User: The target is an RNA-binding S4 domain-containing protein from Corynebacterium.

Target sequence: MTAPDGTPVRIDVWVWAVRIFKTRGDAATAVRAGHVKLNGVAVKPAQQVVPGDRVRVWKDHREFDLEVLATVRKRVGAPVARACYTDHSPPPPPKEVMASVPKRDRGAGRPTKRERRQLDQLRGHG

Starting minibinder sequence: QSYYEIREEILITAEGFGLYEEADELLRNYSNEEAAEKLLAYAKENIDPEDYEDLKEDFDWILSQ

This is the structural model for those sequences.
């Protein structure tokens, strides 16, 4: 039926054809919003991918990190779709927990509780 | 979206649902909007209902651009 090959395919088609997105519109929108990156760079929906490319997708609060093994233009069933890439995705994050993070007061003679120390409230994304 | 970009999107999307030959013929003979309508009418009788609904959603999106 559809044989995998190396013929370039648009990235917005590919992520849809391998079932990362349900519809073409969702795929194209995600690419335009910068939620789909090719080899680390946000691209336009018509950008083409080939085997060996690395496609990262942020969708539904998780990262998909896919190495293209085969390009397809047809939307394929899930087993065939999984054969078109090597999945390097990390495990999905746990559901976010709403934690009350105490705000630190700043000094300066006023806000004690309101003011944070230079607390490392920055997330370490490292 | 130019006329030709929309035409290409229709063809690419139809190919993804296994309807390349039908879409190509319709696009040679009809406007983008008419070809999409005729292709949806064909698909309604010839592909799975869930695929038909996805195709219709995608064509609605394409034609609204």

Expert: All structures and binding outcomes here are computed predictions, and none is an experimental measurement.

User: What does Gln65Asp do to the binder?

Expert: It is predicted to be very harmful. Gln65, the binder's last residue, hydrogen bonds with target Arg32, and with aspartate there the complex has no reliable pose. An acid might seem a natural partner for arginine, so this contact does not explain the loss.

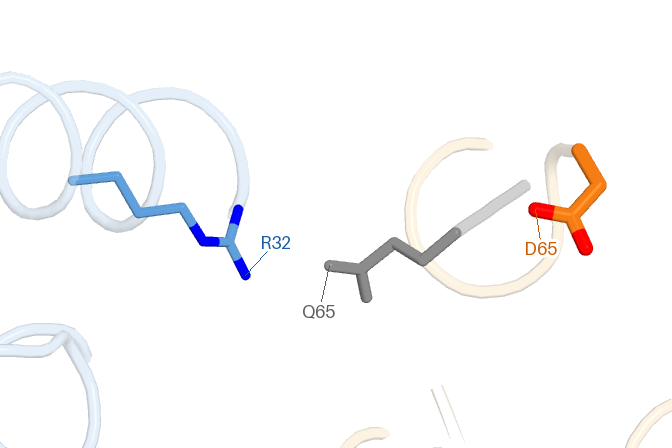
Gln65Asp is shown with target Arg32, with the old side chain in gray, the new one in orange and the target in blue. Dashes in these pictures mark polar contacts in a single prediction; a bond that most other predictions lack is treated as absent in the text.

User: What about Ile12Asp, in helix 1?

Expert: This variant ranks far worse than the start. Ile12 rests against target Arg10 and Val13, whereas the aspartate version cannot be placed with confidence. The site probably needs nonpolar surface, even with an arginine nearby.

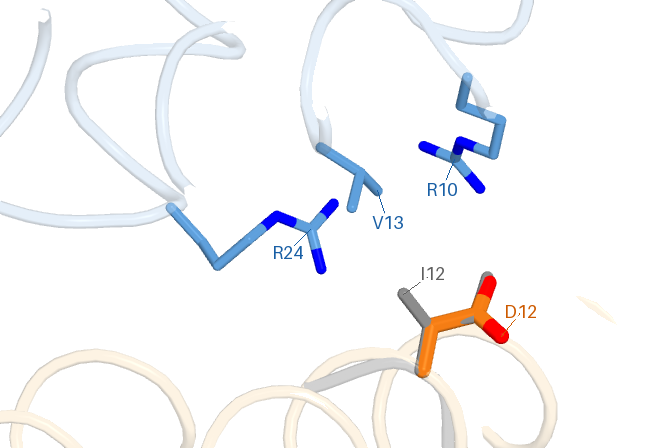
Ile12Asp is shown with target Arg10, Val13 and Arg24.

User: How does Glu9Tyr fare?

Expert: Predicted binding is greatly reduced. Glu9 in helix 1 forms salt bridges with target Arg10 and Arg24, although it also lies near the like-charged target Asp12. Neutral tyrosine cannot make those bridges, which may be why no convincing complex emerges.

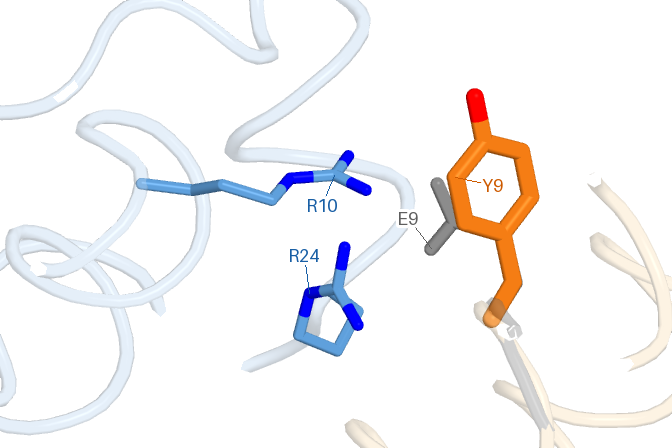
Glu9Tyr appears beside target Arg10 and Arg24.

User: And Glu9Asp together with Trp61Phe?

Expert: The pair comes out behind in the prediction. The shorter Asp9 keeps the salt bridge to target Arg24 but loses Arg10. In helix 4, Trp61 covers target Gly25 and Ala28, while Phe61 covers only Gly25. Binder Asp58 gains a hydrogen bond to the target's Gly25 backbone, apparently too little to compensate. Both mutations shorten a side chain's reach, and either could be responsible.

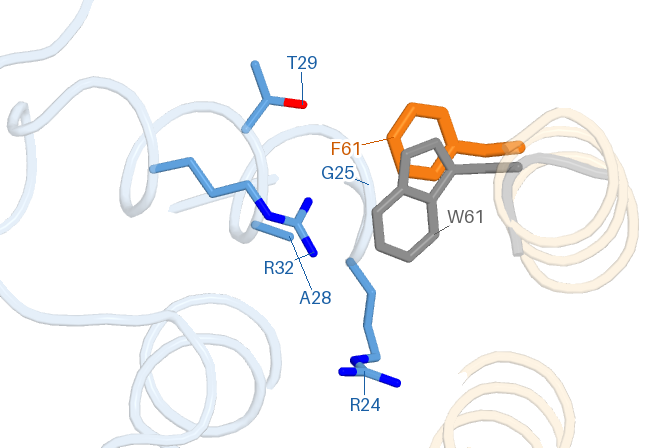
Trp61Phe is shown with target residues including Gly25 and Ala28.

User: What happens with Phe17Tyr and Ser31Gly?

Expert: This variant is predicted to bind more tightly and becomes the baseline. Phe17 in helix 1 lies against target Trp16, and Tyr17 keeps that contact while also reaching target Arg75. Elsewhere, binder Asp54 settles against target Lys22, and binder Asp58 adds a hydrogen bond to the target's Gly25 backbone. Loop position 31 makes no lasting target contact before or after, so tyrosine is the likelier contributor, though its effect is not isolated.

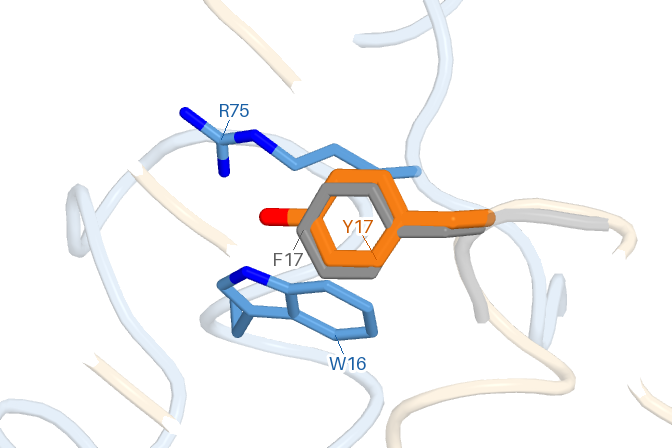
Phe17Tyr is shown with target Trp16 and Arg75.

User: How do Ile12Lys and Asp51Leu compare with that baseline?

Expert: They rank far worse, leaving no dependable pose. Lysine puts a positive charge where Ile12 touches target Arg10, so repulsion is plausible. Asp51 in helix 4 only grazes target Arg106, but its replacement may contribute too.

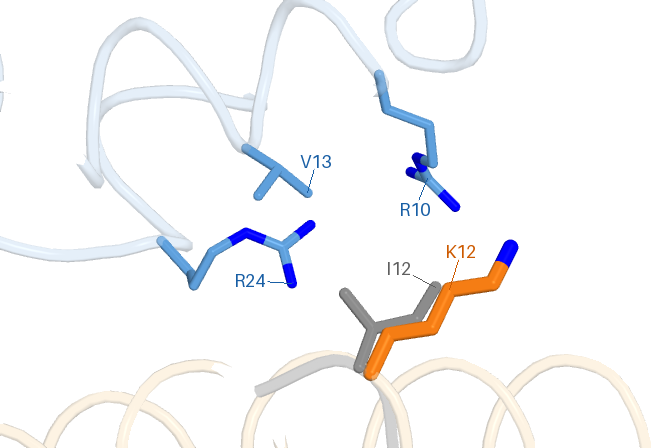
Ile12Lys appears with target Arg10, Val13 and Arg24.

User: What is the effect of Glu50Arg?

Expert: It is predicted to bind much more weakly. Glu50 in helix 4 lies against target Arg106 and forms a salt bridge with it. Reversing the charge probably turns attraction into repulsion, and the binder's placement becomes uncertain.

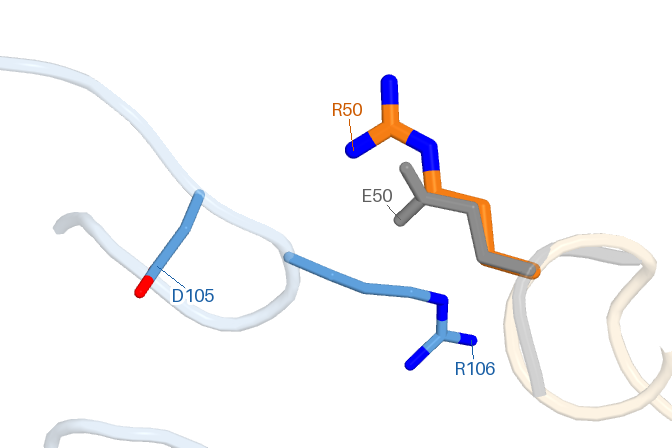
Glu50Arg is shown with target Asp105 and Arg106.

User: What about Trp61Ile?

Expert: It comes out far behind in the prediction, without a trustworthy pose. Target Gly25 has no side chain and Ala28 only a methyl group, offering a surface that a broad ring can cover. Isoleucine is hydrophobic too, but presumably lacks the size and flat shape of tryptophan.

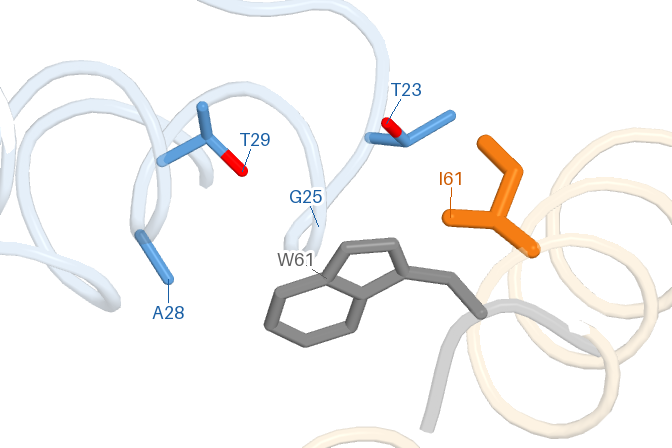
Trp61Ile is drawn with target Thr23, Gly25, Ala28 and Thr29.

User: And Tyr17Trp combined with Asp58Ser?

Expert: Predicted binding is sharply reduced. Trp17 retains the contacts with target Trp16 and Arg75. Asp58 in helix 4 nestles against target Thr23 and Arg24 and hydrogen bonds to the backbone of Arg24 and Gly25, whereas Ser58 keeps only the Arg24 interactions. That points toward position 58, although a cost from Trp17 cannot be excluded.

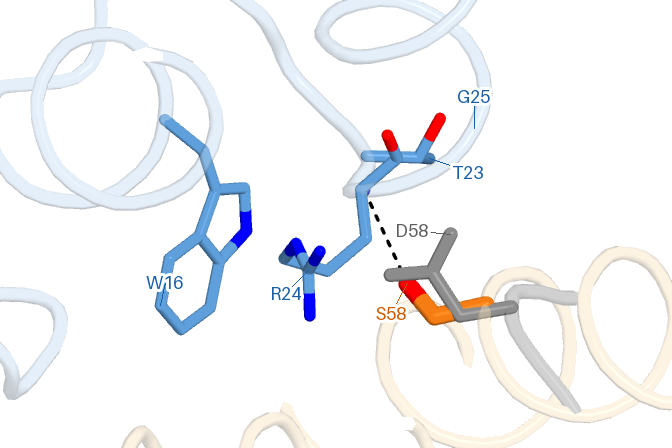
Asp58Ser is shown with target Trp16, Thr23, Arg24 and Gly25.

User: What does Asp58Leu do alone?

Expert: It is predicted to be very harmful, and no clear binding arrangement remains. Target Arg24 and Gly25 sit at the start of a helix, where exposed backbone NH groups typically welcome a carboxylate. Leucine resembles aspartate in shape but cannot accept hydrogen bonds, a likely reason for the loss.

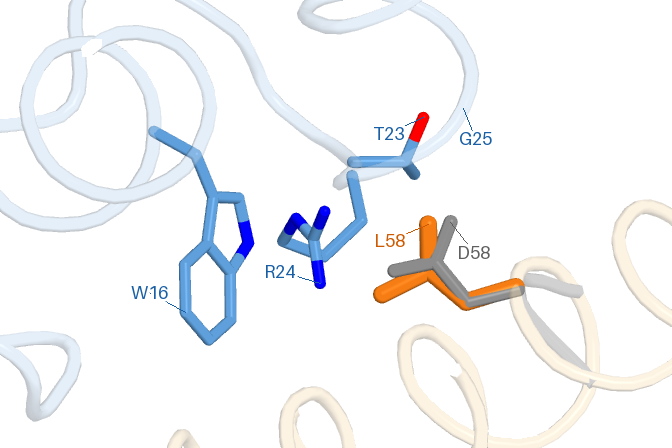
Asp58Leu appears with target Thr23, Arg24 and Gly25.

User: How does Ile12Trp rank?

Expert: It ranks far worse than the baseline. Ile12 leans on target Arg10, while the tryptophan variant finds no settled pose. Since aspartate also fares badly here, the position seems to need modest size as well as nonpolar character.

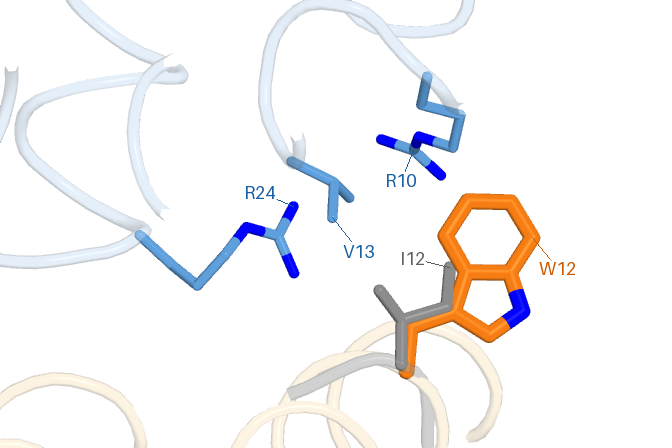
Ile12Trp is shown with target Arg10, Val13 and Arg24.

User: What if Asp58Gln and Trp61Gln are made together?

Expert: The variant is predicted to bind far more weakly, and its pose is too uncertain to read contacts from. It gives up both the carboxylate facing the target's Arg24 and Gly25 backbone and the ring over Gly25 and Ala28. This pair alone cannot show how the cost divides.

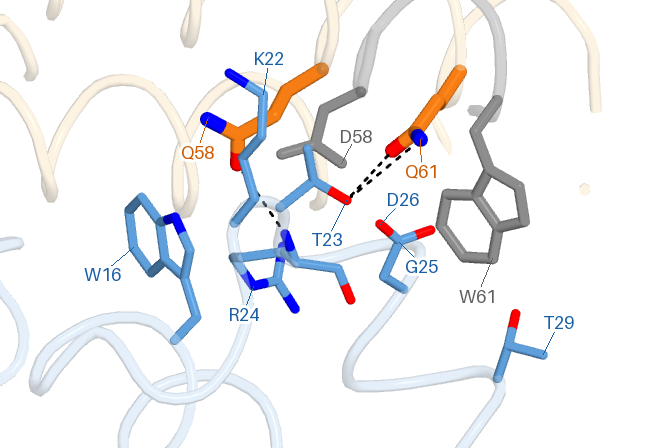
Asp58Gln and Trp61Gln are drawn with target residues including Thr23, Arg24, Gly25 and Asp26.

User: And Trp61Gln by itself?

Expert: It also comes out far behind in the prediction. Gln61 hydrogen bonds with target Thr23 and Asp26 instead of covering Gly25 and Ala28. Contacts in helix 1 change too: Ile12 gains packing against target Arg24 while Thr13 loses it, and Glu9 parts from target Arg10 and Asp12. The new hydrogen bonds seem a poor substitute for the ring, which may help position the whole binder.

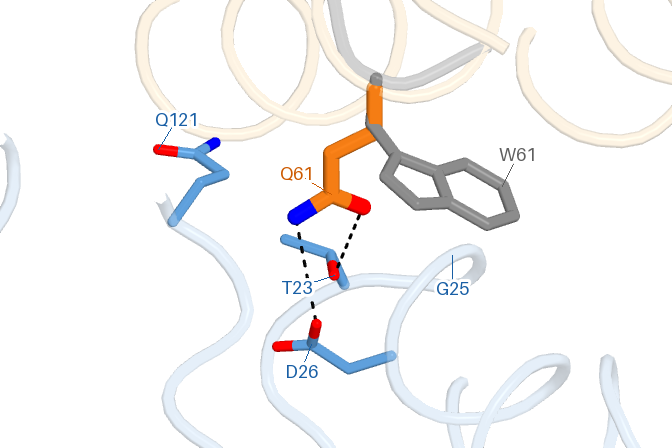
Trp61Gln is shown with target Thr23, Gly25 and Asp26.

User: What happens with Tyr17Val?

Expert: Predicted binding is reduced. Valine still touches target Trp16 but no longer reaches Arg75, while binder Asp54 picks up a contact with target Thr23. A longer, aromatic side chain probably fills this site better.

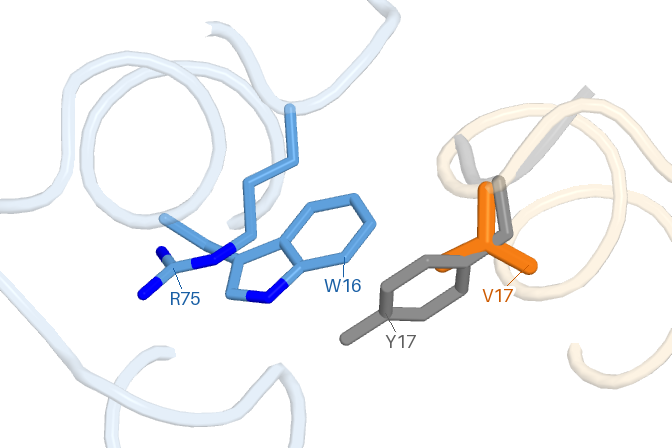
Tyr17Val appears with target Trp16 and Arg75.

User: How about Asp54Asn?

Expert: It is predicted to be very harmful. Asp54 in helix 4 sits against target Lys22 and forms a salt bridge with it, and the asparagine variant cannot be positioned reliably. Because the two side chains are nearly the same size, the charge is probably what matters.

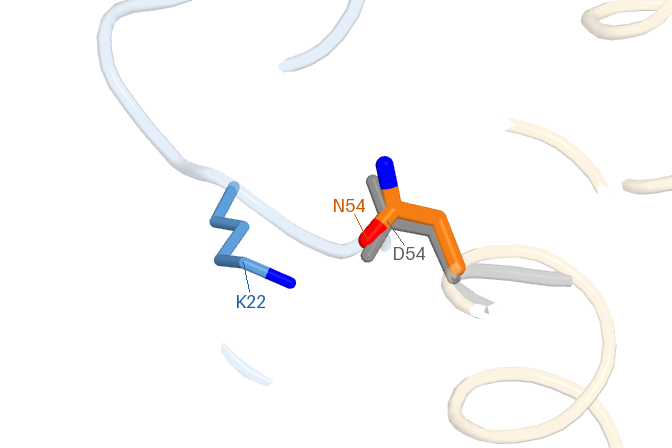
Asp54Asn is shown with target Lys22.

User: What does Asp48Glu do?

Expert: It ranks better and joins Phe17Tyr and Ser31Gly in the baseline. Neither acid at this loop position keeps a consistent contact with the target. The only new feature is that binder Glu57 lies near the like-charged target Asp26, so the contacts do not explain the gain.

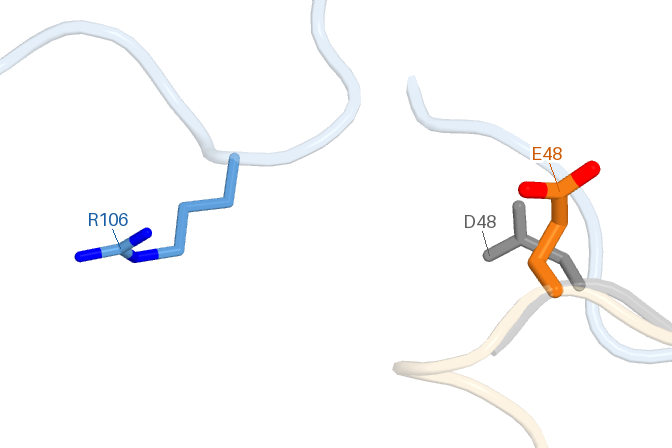
Asp48Glu is drawn with target Arg106.

User: What about Asp58Tyr?

Expert: This variant is predicted to bind much more weakly. Tyr58 lies against target Arg24 and Gly25 without aspartate's hydrogen bonds to their backbone, and binder Asp54 loses its packing and salt bridge with target Lys22. Binder Glu15 gains a salt bridge with target Arg73, binder Trp61 reaches target Arg32, and binder Glu57 no longer sits near target Asp26, but these changes appear insufficient. Like the other replacements at 58, this suggests a need for a short carboxylate.

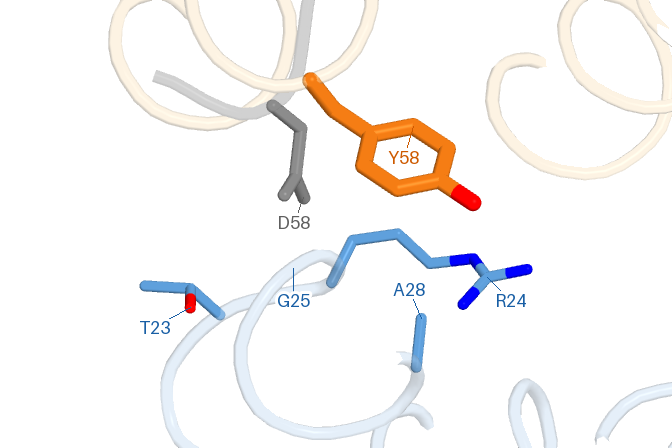
Asp58Tyr is shown with target Thr23, Arg24, Gly25 and Ala28.

User: How does Trp61His fare?

Expert: It ranks far worse. Histidine only brushes target Gly25 and misses Ala28. Helix 1 shows the same contact changes as with Trp61Gln, including the loss of Glu9's salt bridge to target Arg10, although binder Glu57 gains one with target Lys22. A small, polar ring seems unable to stand in for tryptophan.

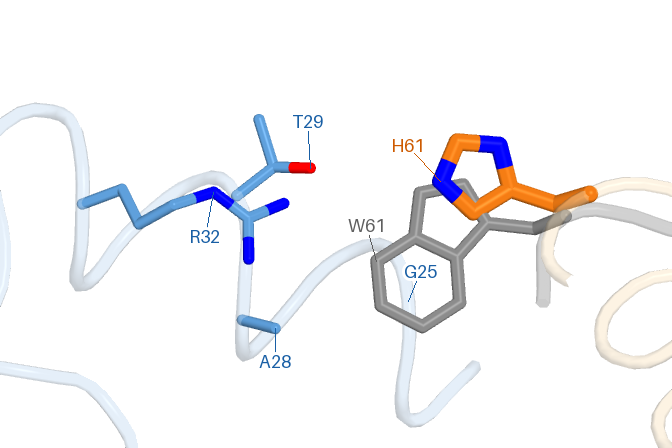
Trp61His appears with target Gly25, Ala28, Thr29 and Arg32.

User: And Glu57Lys?

Expert: Predicted binding is improved, and the mutation is kept. Glu57 in helix 4 lies near target Asp26, whereas Lys57 has no persistent target contact. Binder Glu9 also ceases to sit near target Asp12, and binder Thr13 loses its packing against target Arg24. Lysine forms no steady salt bridge with the target, so relief of repulsion between acids is the likelier explanation.

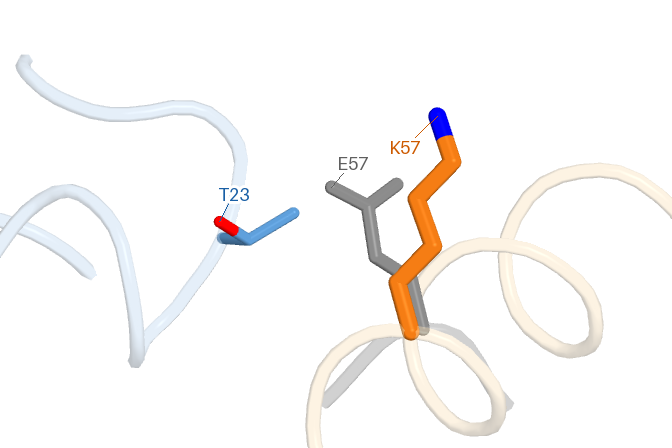
Glu57Lys is shown with target Thr23.

User: Which design is best overall, and what does this target want from a binder?

Expert: The best carries Phe17Tyr, Ser31Gly, Asp48Glu and Glu57Lys. It ranks far better than the start, and its interface is predicted with confidence.

Final sequence: QSYYEIREEILITAEGYGLYEEADELLRNYGNEEAAEKLLAYAKENIEPEDYEDLKKDFDWILSQ

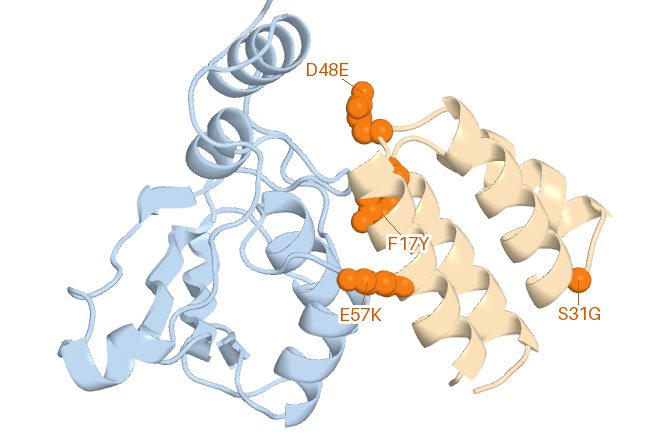
The final complex shows the target in pale blue and the binder in pale orange, with side chains that differ from the start as orange spheres.

In binder helix 1, the predictions favor a long acid, Glu9, bridging target Arg10 and Arg24, a compact hydrophobic Ile12 against target Arg10, and an aromatic Tyr17 against target Trp16. Binder Thr13 hydrogen bonds to target Arg24, binder Glu15 rests on target Arg73, and binder Gly16 forms a backbone-to-backbone hydrogen bond with target Arg75, though no variant tests these positions.

In helix 4, they favor Asp58 accepting hydrogen bonds from the target's Arg24 and Gly25 backbone, the broad ring of Trp61 over target Gly25 and Ala28, and acids at 50 and 54, both paired with target Lys22 in the final complex. They also prefer glutamine to aspartate at binder position 65, although it is absent from the final interface.

The predictions disfavor charge or great bulk at binder position 12, a small side chain at 17, anything smaller than tryptophan at 61, and removal of the acids at 9, 50, 54 or 58. They favor negative charge where it meets the target's basic side chains or exposed backbone NH groups, but not at 57, beside the target's own Asp26.